# Side-chain replacements in a minibinder against a Bradyrhizobium DUF3892 protein

The target was a DUF3892 domain-containing protein from Bradyrhizobium.

Target sequence: MAQTGNRGTYQNRPVRPPRPVSKLVRQLAEMGDTRMPKRVRIRCINKTDRRNAHERIKNVGGVNSDGTRWKLSVKKTIRDIESREWEYYVEESGVTVEVIVATDGRHKYIKTTVDGIQPDNLVALPECP

Starting binder sequence: MSEELFDEIMRKGRELNKKYDSKGMAMKAFAAYLISIQDGLSEAELDRIVLEFLRKMMEDPDW

In silico complex, binder last:
């Protein structure tokens, strides 16, 4: 949650007497939070020698918040994204770019959403150990 | 609340449920919408809306 809206840009008093948010409306929002996809940063990939989009990436990987490393096949990453349980992203120079599943008409692969198919921030990542 | 208003609110809920592939995102979006209109509704009316939204989202395959 990125918040910039509470920097006090309004000088006037609140215009409405606040009512408490209904208990069930608040609970609906809280249920939504627990069902939001988990966001995971990809910090590295393993590439193949193949140059086509659907075979270029073998694995993705990163570092968990507790410092442990993780690595995952591209096939499993596609399953995670398509399940809606996980979102993957790349971050470089303070810019976050989402990773999506794409297709070349027959095969699925992953790419970033920045622009076209190639190149993207994903394939520029260092090799996973 | 009138049944016309209830139906209008439920159409908004269905719209949000279809717009978002994630149930979590749809739930958060509908909660935000309800907060924006809550001054015109009683707590009982809001409760009815929330429960029906959840029922439709979870139980109606066409919704």
């Amino acid at each position: 949650m990125a918040q910039t809206g509470n920097r006090g840009t309004y000088q006037n008093r609140p215009v409405r007497p606040p009512r408490p948010v209904s208990k069930l409306v608040r609970q609906l929002a809280e249920m939504g939070d627990t069902r939001m996809p988990k966001r995971v940063r990809i910090r590295c990939i393993n590439k193949t020698d193949r140059r086509n989009a659907h075979e270029r990436i073998k694995n993705v990987g990163g570092v968990n918040s507790d410092g442990t490393r993780w690595k995952l096949s591209v096939k499993k990453t596609i399953r995670d994204i398509e399940s809606r349980e996980w979102e993957y992203y790349v971050e470089e120079s303070g810019v976050t770019v989402e990773v999506i599943v794409a297709t070349d008409g027959r095969h699925k692969y992953i790419k970033t959403t920045v622009d076209g198919i190639q190149p993207d921030n994903l394939v520029a990542l260092p090799e996973c150990p | 609340m009138s049944e016309e208003l209830f139906d209008e609110i439920m159409r908004k809920g269905r719209e949000l449920n279809k717009k978002y592939d994630s149930k979590g995102m749809a739930m958060k979006a509908f909660a935000a919408y309800l907060i924006s209109i809550q001054d015109g509704l009683s707590e009982a009316e809001l409760d009815r809306i929330v429960l029906e939204f959840l029922r439709k989202m979870m139980e109606d395959p066409d919704w």

All structures here were computed rather than measured, so every effect on binding should be read as a prediction.

## The second helix and the C-terminal tail

The first trial, I35T in the binder's second helix, left predicted binding about the same. The binder found no reliable placement on the target with either the hydrophobic isoleucine or the smaller, polar threonine, so there were no contacts to compare. The starting sequence remained the working design.

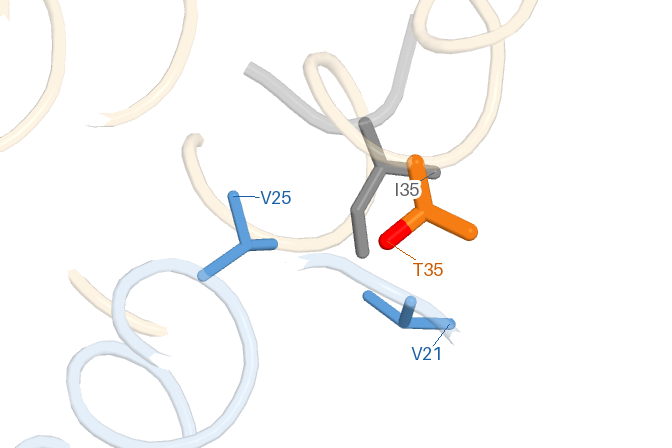
I35T beside target Val21 and Val25, with the old side chain in gray, the new one in orange and target residues in blue. Only one of the repeated predictions is pictured each time, with dashes for its possible hydrogen bonds; the description keeps to bonds found in a majority of the models.

D60N, in the C-terminal tail, also came out level in the prediction. Exchanging this carboxylate for a neutral amide left the pose undefined, and Asp60 stayed.

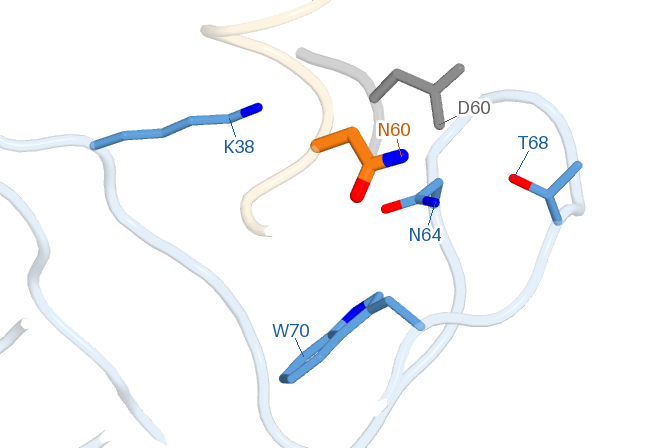
D60N with target Lys38, Asn64, Thr68 and Trp70, the old binder superposed on the new pose.

Further along the tail, D62A was predicted to strengthen binding greatly. The binder now had a well-defined pose, in which Ala62 brushed target Trp70, Lys71 and Leu72. Such light contact hardly explained so large a gain, and my inference was that a small methyl group fitted beside this partly hydrophobic patch where a larger, polar group did not. The replacement entered the working design.

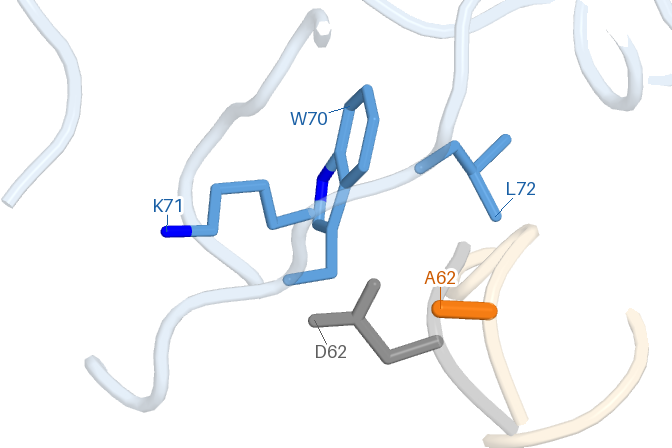
D62A with target Trp70, Lys71 and Leu72, the old binder superposed on the new pose.

## Where the third helix meets the tail

E59K, at the end of the third helix, came out far behind in the prediction. Glu59 had packed against target Asn64 and hydrogen-bonded to both the side chain and backbone of target Ser65, despite the nearby negative charge of target Asp66. Lysine removed that repulsion but only grazed Asn64 and Ser65, and binder Asp60 lost its hold on target Asn64 and Trp70. The hydrogen bonds apparently mattered more than matching charges, and Glu59 was retained.

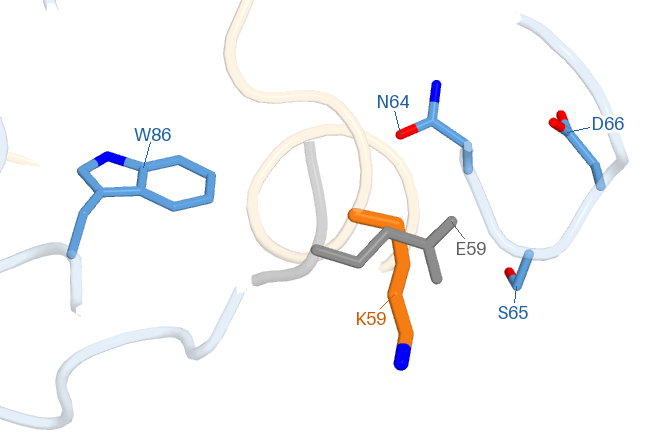
E59K with target Asn64, Ser65, Asp66 and Trp86.

With K56Y, a turn earlier, the modelled interaction got weaker. Lys56 had made glancing contact with target Asn64, Asp66 and Thr68, whereas tyrosine found no lasting partner. The binder shifted, picking up packing against target Asp33, Arg35 and Met36. However, its Phe30 and Val50 came off target Leu28, and its Arg55 lost a salt bridge to target Asp66. Those losses probably outweighed the gains, and the replacement was dropped.

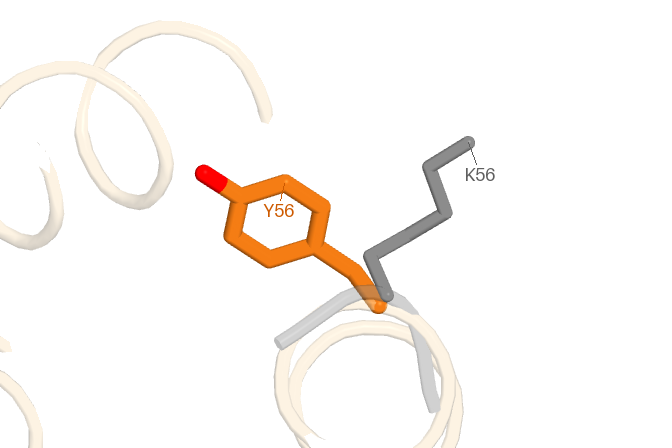
K56Y, the old binder superposed on the new pose, with no target residue near enough to draw.

A62T was computed to be strongly unfavorable. Threonine still skimmed target Lys71 and Leu72 but no longer reached Trp70. Binder Asp60 also lost its packing against that tryptophan, although binder Lys23 gained contact with target Lys38. The branched, polar side chain seemed to unseat the tail, and Ala62 stayed.

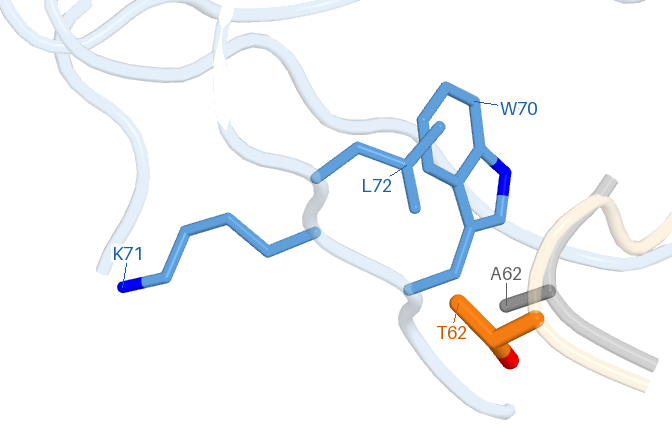
A62T beside target Trp70, Lys71 and Leu72.

The next trial, E59A, was predicted to impair binding severely. Alanine could not supply the side-chain hydrogen bonds that glutamate had made to target Ser65, and the binder no longer had a dependable pose. This suggested that lysine had suffered from the loss of glutamate itself, beyond any effect of its positive charge. The working design was unchanged.

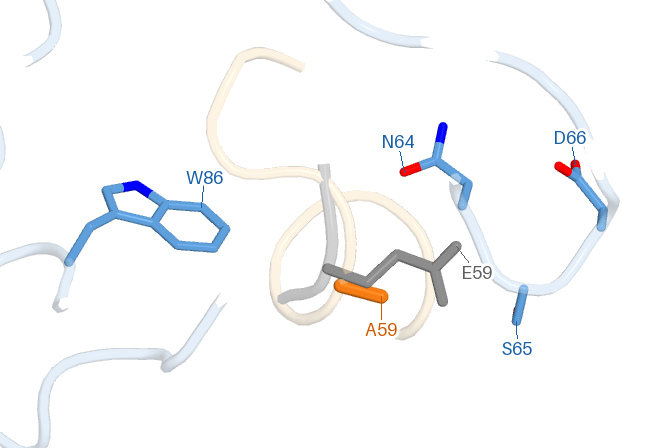
E59A with target Asn64, Ser65, Asp66 and Trp86, the variant superposed on the earlier design's pose.

E59H made the modelled interaction much weaker. Histidine can form hydrogen bonds, but here it made no persistent contact with the target. The pose moved, costing the binder the Arg55 salt bridge to target Asp66, the Met58 packing against target Lys38 and the Asp60 hydrogen bond to target Asn64. Glutamate, which was kept, appeared to hold this whole stretch in register.

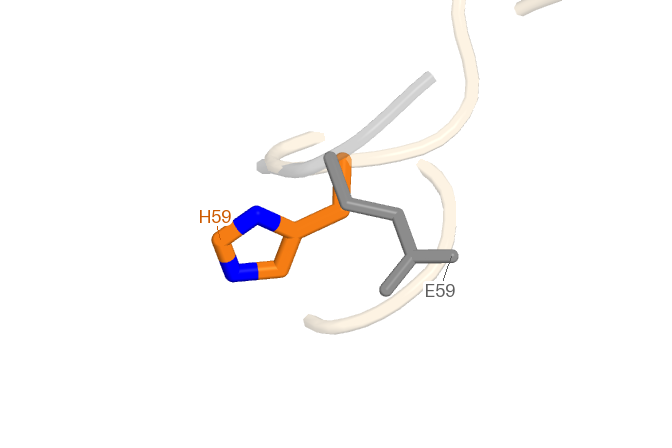
E59H, the old binder superposed on the new pose, with no target residue within drawing range.

M58E, in the third helix, came out behind in the prediction. Met58 had rested against target Lys38, and glutamate preserved that packing while adding a salt bridge. Binder Lys28 also gained contact with target Ala29, so the contacts did not explain the result. An exposed salt bridge may simply have failed to repay the cost of stripping water from the carboxylate. Met58 remained.

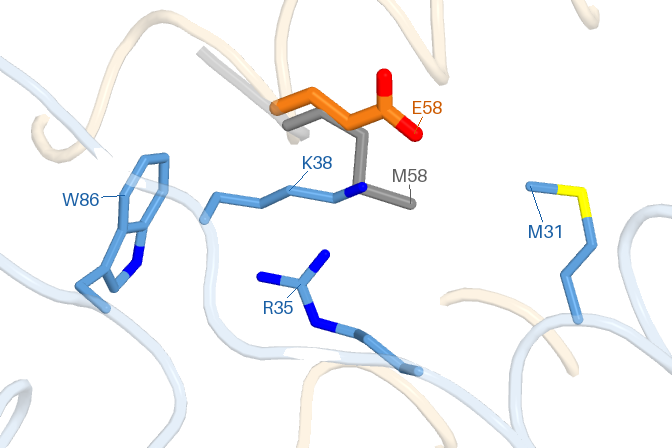
M58E with target Met31, Arg35, Lys38 and Trp86.

D60N, tried again with Ala62 now in place, was predicted to improve binding. Asn60 kept the packing against target Asn64 and Trp70 but gave up aspartate's hydrogen bond to Asn64. The contacts offered no obvious gain, though a neutral amide may have been cheaper than a charge to shelter beside tryptophan. A replacement that had made no difference without a defined pose now counted, and it joined D62A in the working design.

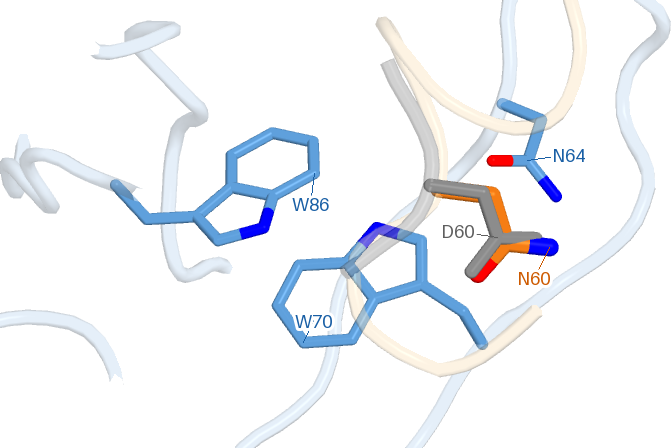
D60N beside target Asn64, Trp70 and Trp86.

## Along the second and third helices

L34V, in the second helix, was predicted to weaken binding. Leu34 had packed against Val25 on the target's helix, which the shorter valine scarcely reached. Binder Leu46 lost its packing against Val25 too, suggesting that leucine's length helped close this hydrophobic cluster. The working design kept Leu34.

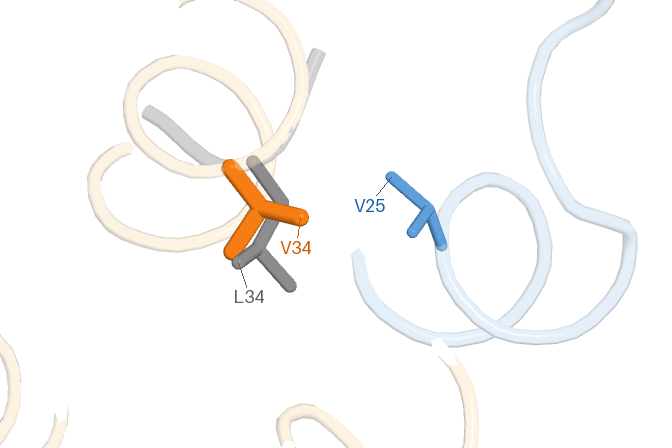
L34V opposite target Val25.

Near the start of the same binder helix, K23T fell far behind in the prediction. Lys23 had lain against target Glu85 and hydrogen-bonded to it through its own backbone; with threonine, the binder could not be placed reliably. A backbone bond does not itself require lysine, so I suspected that the long, positive side chain helped position the helix beside this acidic residue. Lys23 stayed.

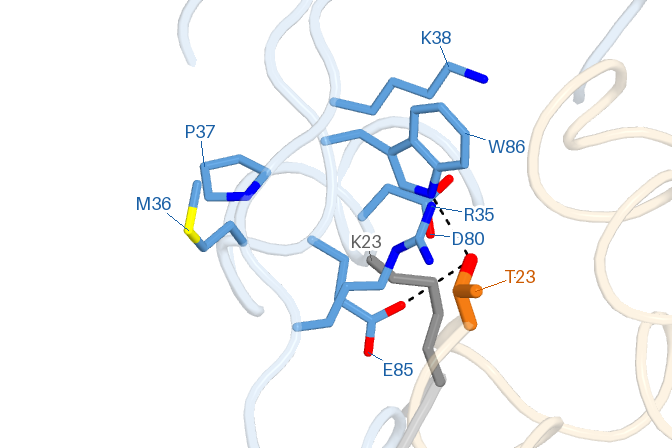
K23T with target residues including Met36, Lys38, Asp80, Glu85 and Trp86.

The modelled interaction got stronger with M57L in the third helix. Both methionine and leucine made only marginal contact with target Trp86. Binder Lys23 actually lost packing against target Glu85, as did binder Asn60 against target Trp70, leaving the gain unexplained by contacts. The less flexible leucine may have steadied the binder's own fold. It was carried forward with D60N and D62A.

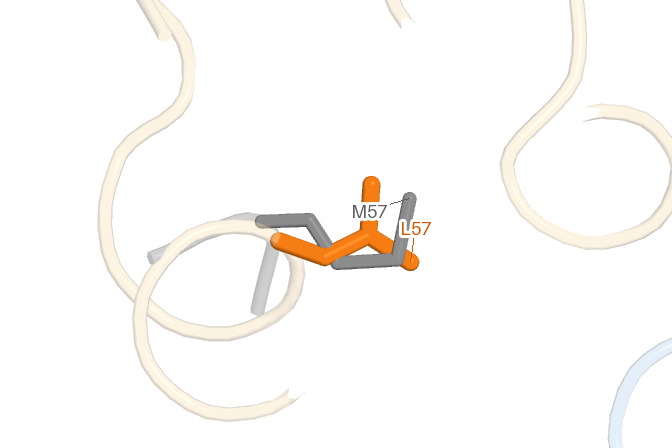
M57L, with no target residue near enough to draw.

## The connecting loops and the edges of the interface

D21S, in the loop leading into the second helix, was computed to be unfavorable. Aspartate and serine each just grazed target Glu85, so the contacts gave no reason for the difference. Removing an acid near another acid might have looked helpful, but Asp21 perhaps served to shape the binder's loop. It was retained.

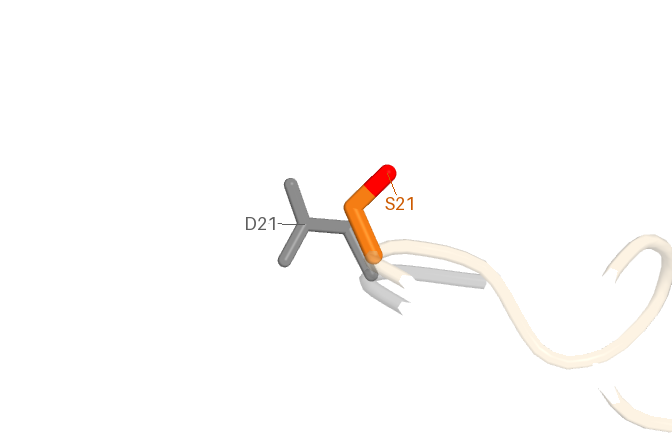
D21S, with no target residue within drawing range.

In the loop between the second and third helices, S42E left the modelled interaction essentially unchanged. Ser42 had lightly touched target Arg19, yet glutamate formed no stable contact despite its complementary charge. Binder Asn60 regained packing against target Trp70 while binder Glu43 lost packing against target Ser22, possibly an even trade. The replacement was not adopted.

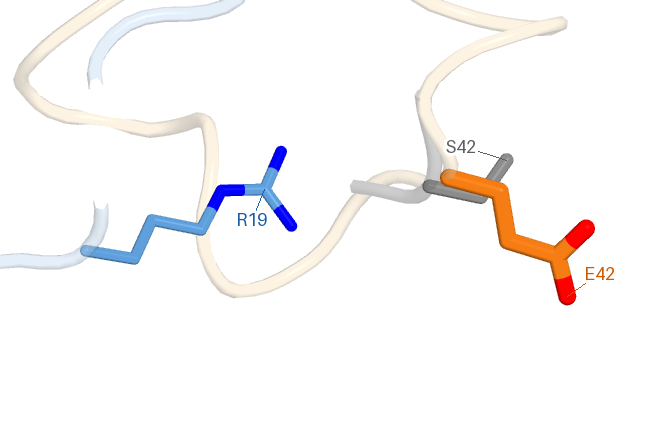
S42E near target Arg19.

L46E, early in the third helix, was predicted to impair binding. Leu46 had been in loose contact with target Arg19, Ser22 and Val25. Glutamate engaged them more closely, with a salt bridge to Arg19, a hydrogen bond to the Ser22 backbone and packing against Val25. Binder Gln38 and Asp47 also gained contacts with target Val21 and Ser22, respectively. In exchange, binder Ile35 came off target Val25, Gln38 lost its packing against target Arg19, and binder Arg55 lost its hydrogen bond to target Ser65. A charge at the rim of the hydrophobic cluster seemed to disturb more than it added, and Leu46 stayed.

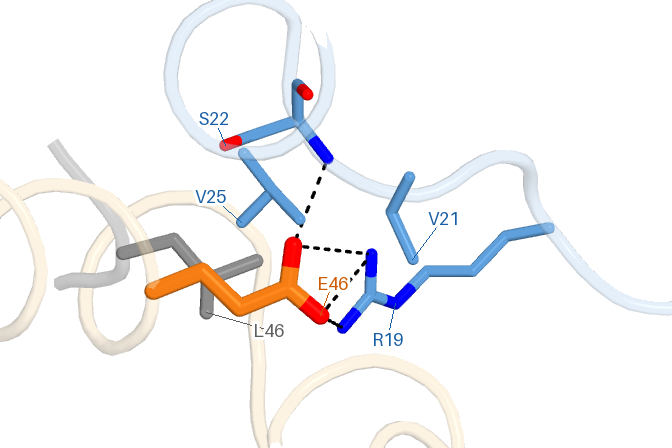
L46E with target Arg19, Val21, Ser22 and Val25.

Back in the tail, A62N was predicted to weaken binding sharply. In the working design, Ala62 sat against target Leu72. Asparagine instead hydrogen-bonded to the backbone of target Val63, packed against target Asn64 and Ser65, and bonded to Ser65 through its own backbone. The binder moved, gaining contact with target Met36 and Ser22, but its Lys23 lost the hydrogen bonds and salt bridge it had by then formed with target Glu85. As with threonine, a larger polar group seemed ill suited to alanine's site, and Ala62 was kept.

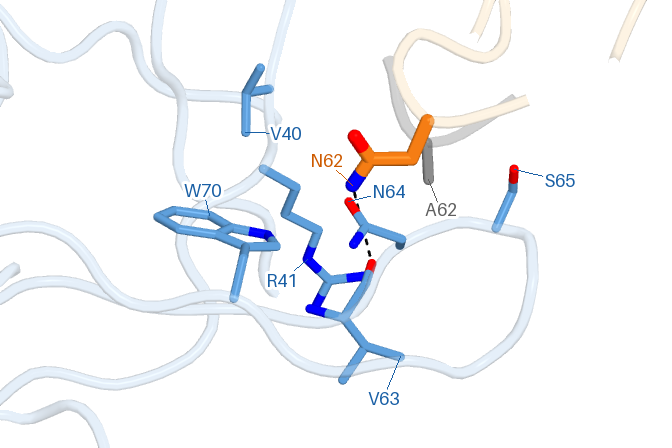
A62N with target residues including Val63, Asn64, Ser65 and Trp70, the old binder superposed on the new pose.

K23S, in the binder's second helix, was computed to be highly unfavorable. Lys23 had held target Glu85 through a salt bridge and hydrogen bonds, and with serine no trustworthy pose remained. Serine is unbranched, so the earlier threonine result was unlikely to reflect branching alone; both lacked lysine's reach and charge. The replacement was discarded.

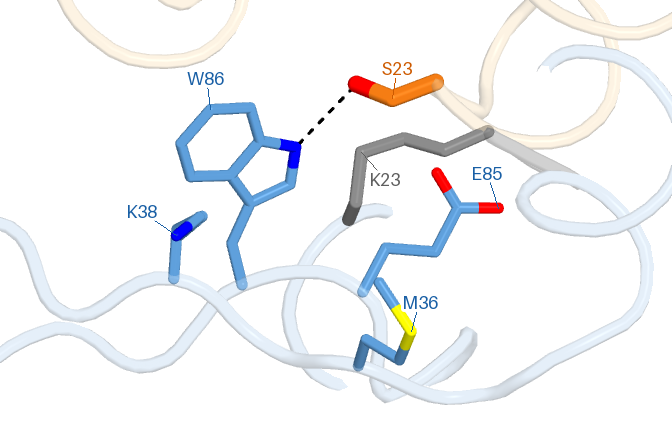
K23S with target Met36, Lys38, Glu85 and Trp86.

## The whole interface

The best design overall carried M57L, D60N and D62A. It came out far ahead of the starting binder in the prediction, with a well-defined modelled interface.

Final binder sequence: MSEELFDEIMRKGRELNKKYDSKGMAMKAFAAYLISIQDGLSEAELDRIVLEFLRKLMENPAW

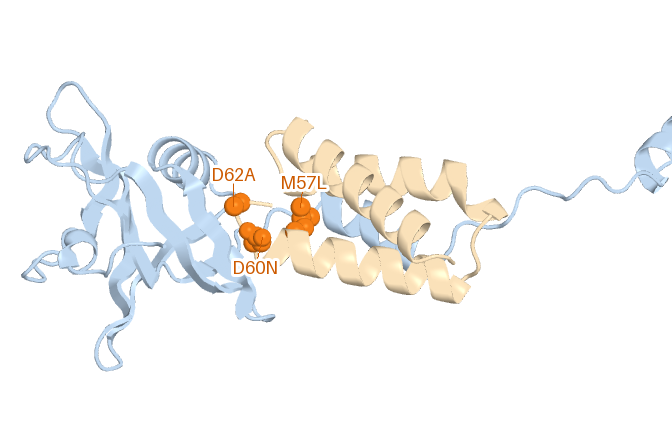
The final complex, with the target in pale blue, the binder in pale orange and the side chains that differ from the start as orange spheres.

The predictions favored a hydrophobic binder face over the target helix bearing Leu24, Val25, Leu28 and Met31. The binder supplied Met27, Phe30, Ala31, Leu34 and Ile35 from its second helix, and Val50, Leu51, Phe53 and Leu54 from its third. Around them, binder Lys28, Glu43 and Arg55 formed salt bridges with target Asp33, Arg19 and Asp66, respectively, while binder Pro61 nestled among target Val40, Trp70, Leu72, Trp86 and Tyr88. Most of these positions were never varied, so their roles rested on the modelled structure alone.

Among the binder positions tested, the strongest predicted preferences were for a long, positive lysine at 23 facing target Glu85, a hydrogen-bonding glutamate at 59 facing target Ser65, and a small alanine at 62 beside target Leu72. The predictions also favored leucine at 34 and 57 and neutral asparagine at 60, along with keeping Asp21 and Lys56. They disfavored shortening the side chain at 23 or 34, giving up Glu59, and placing larger polar residues at 62. They likewise went against replacing hydrophobic Leu46 or Met58 with glutamate, even though each replacement made a new salt bridge.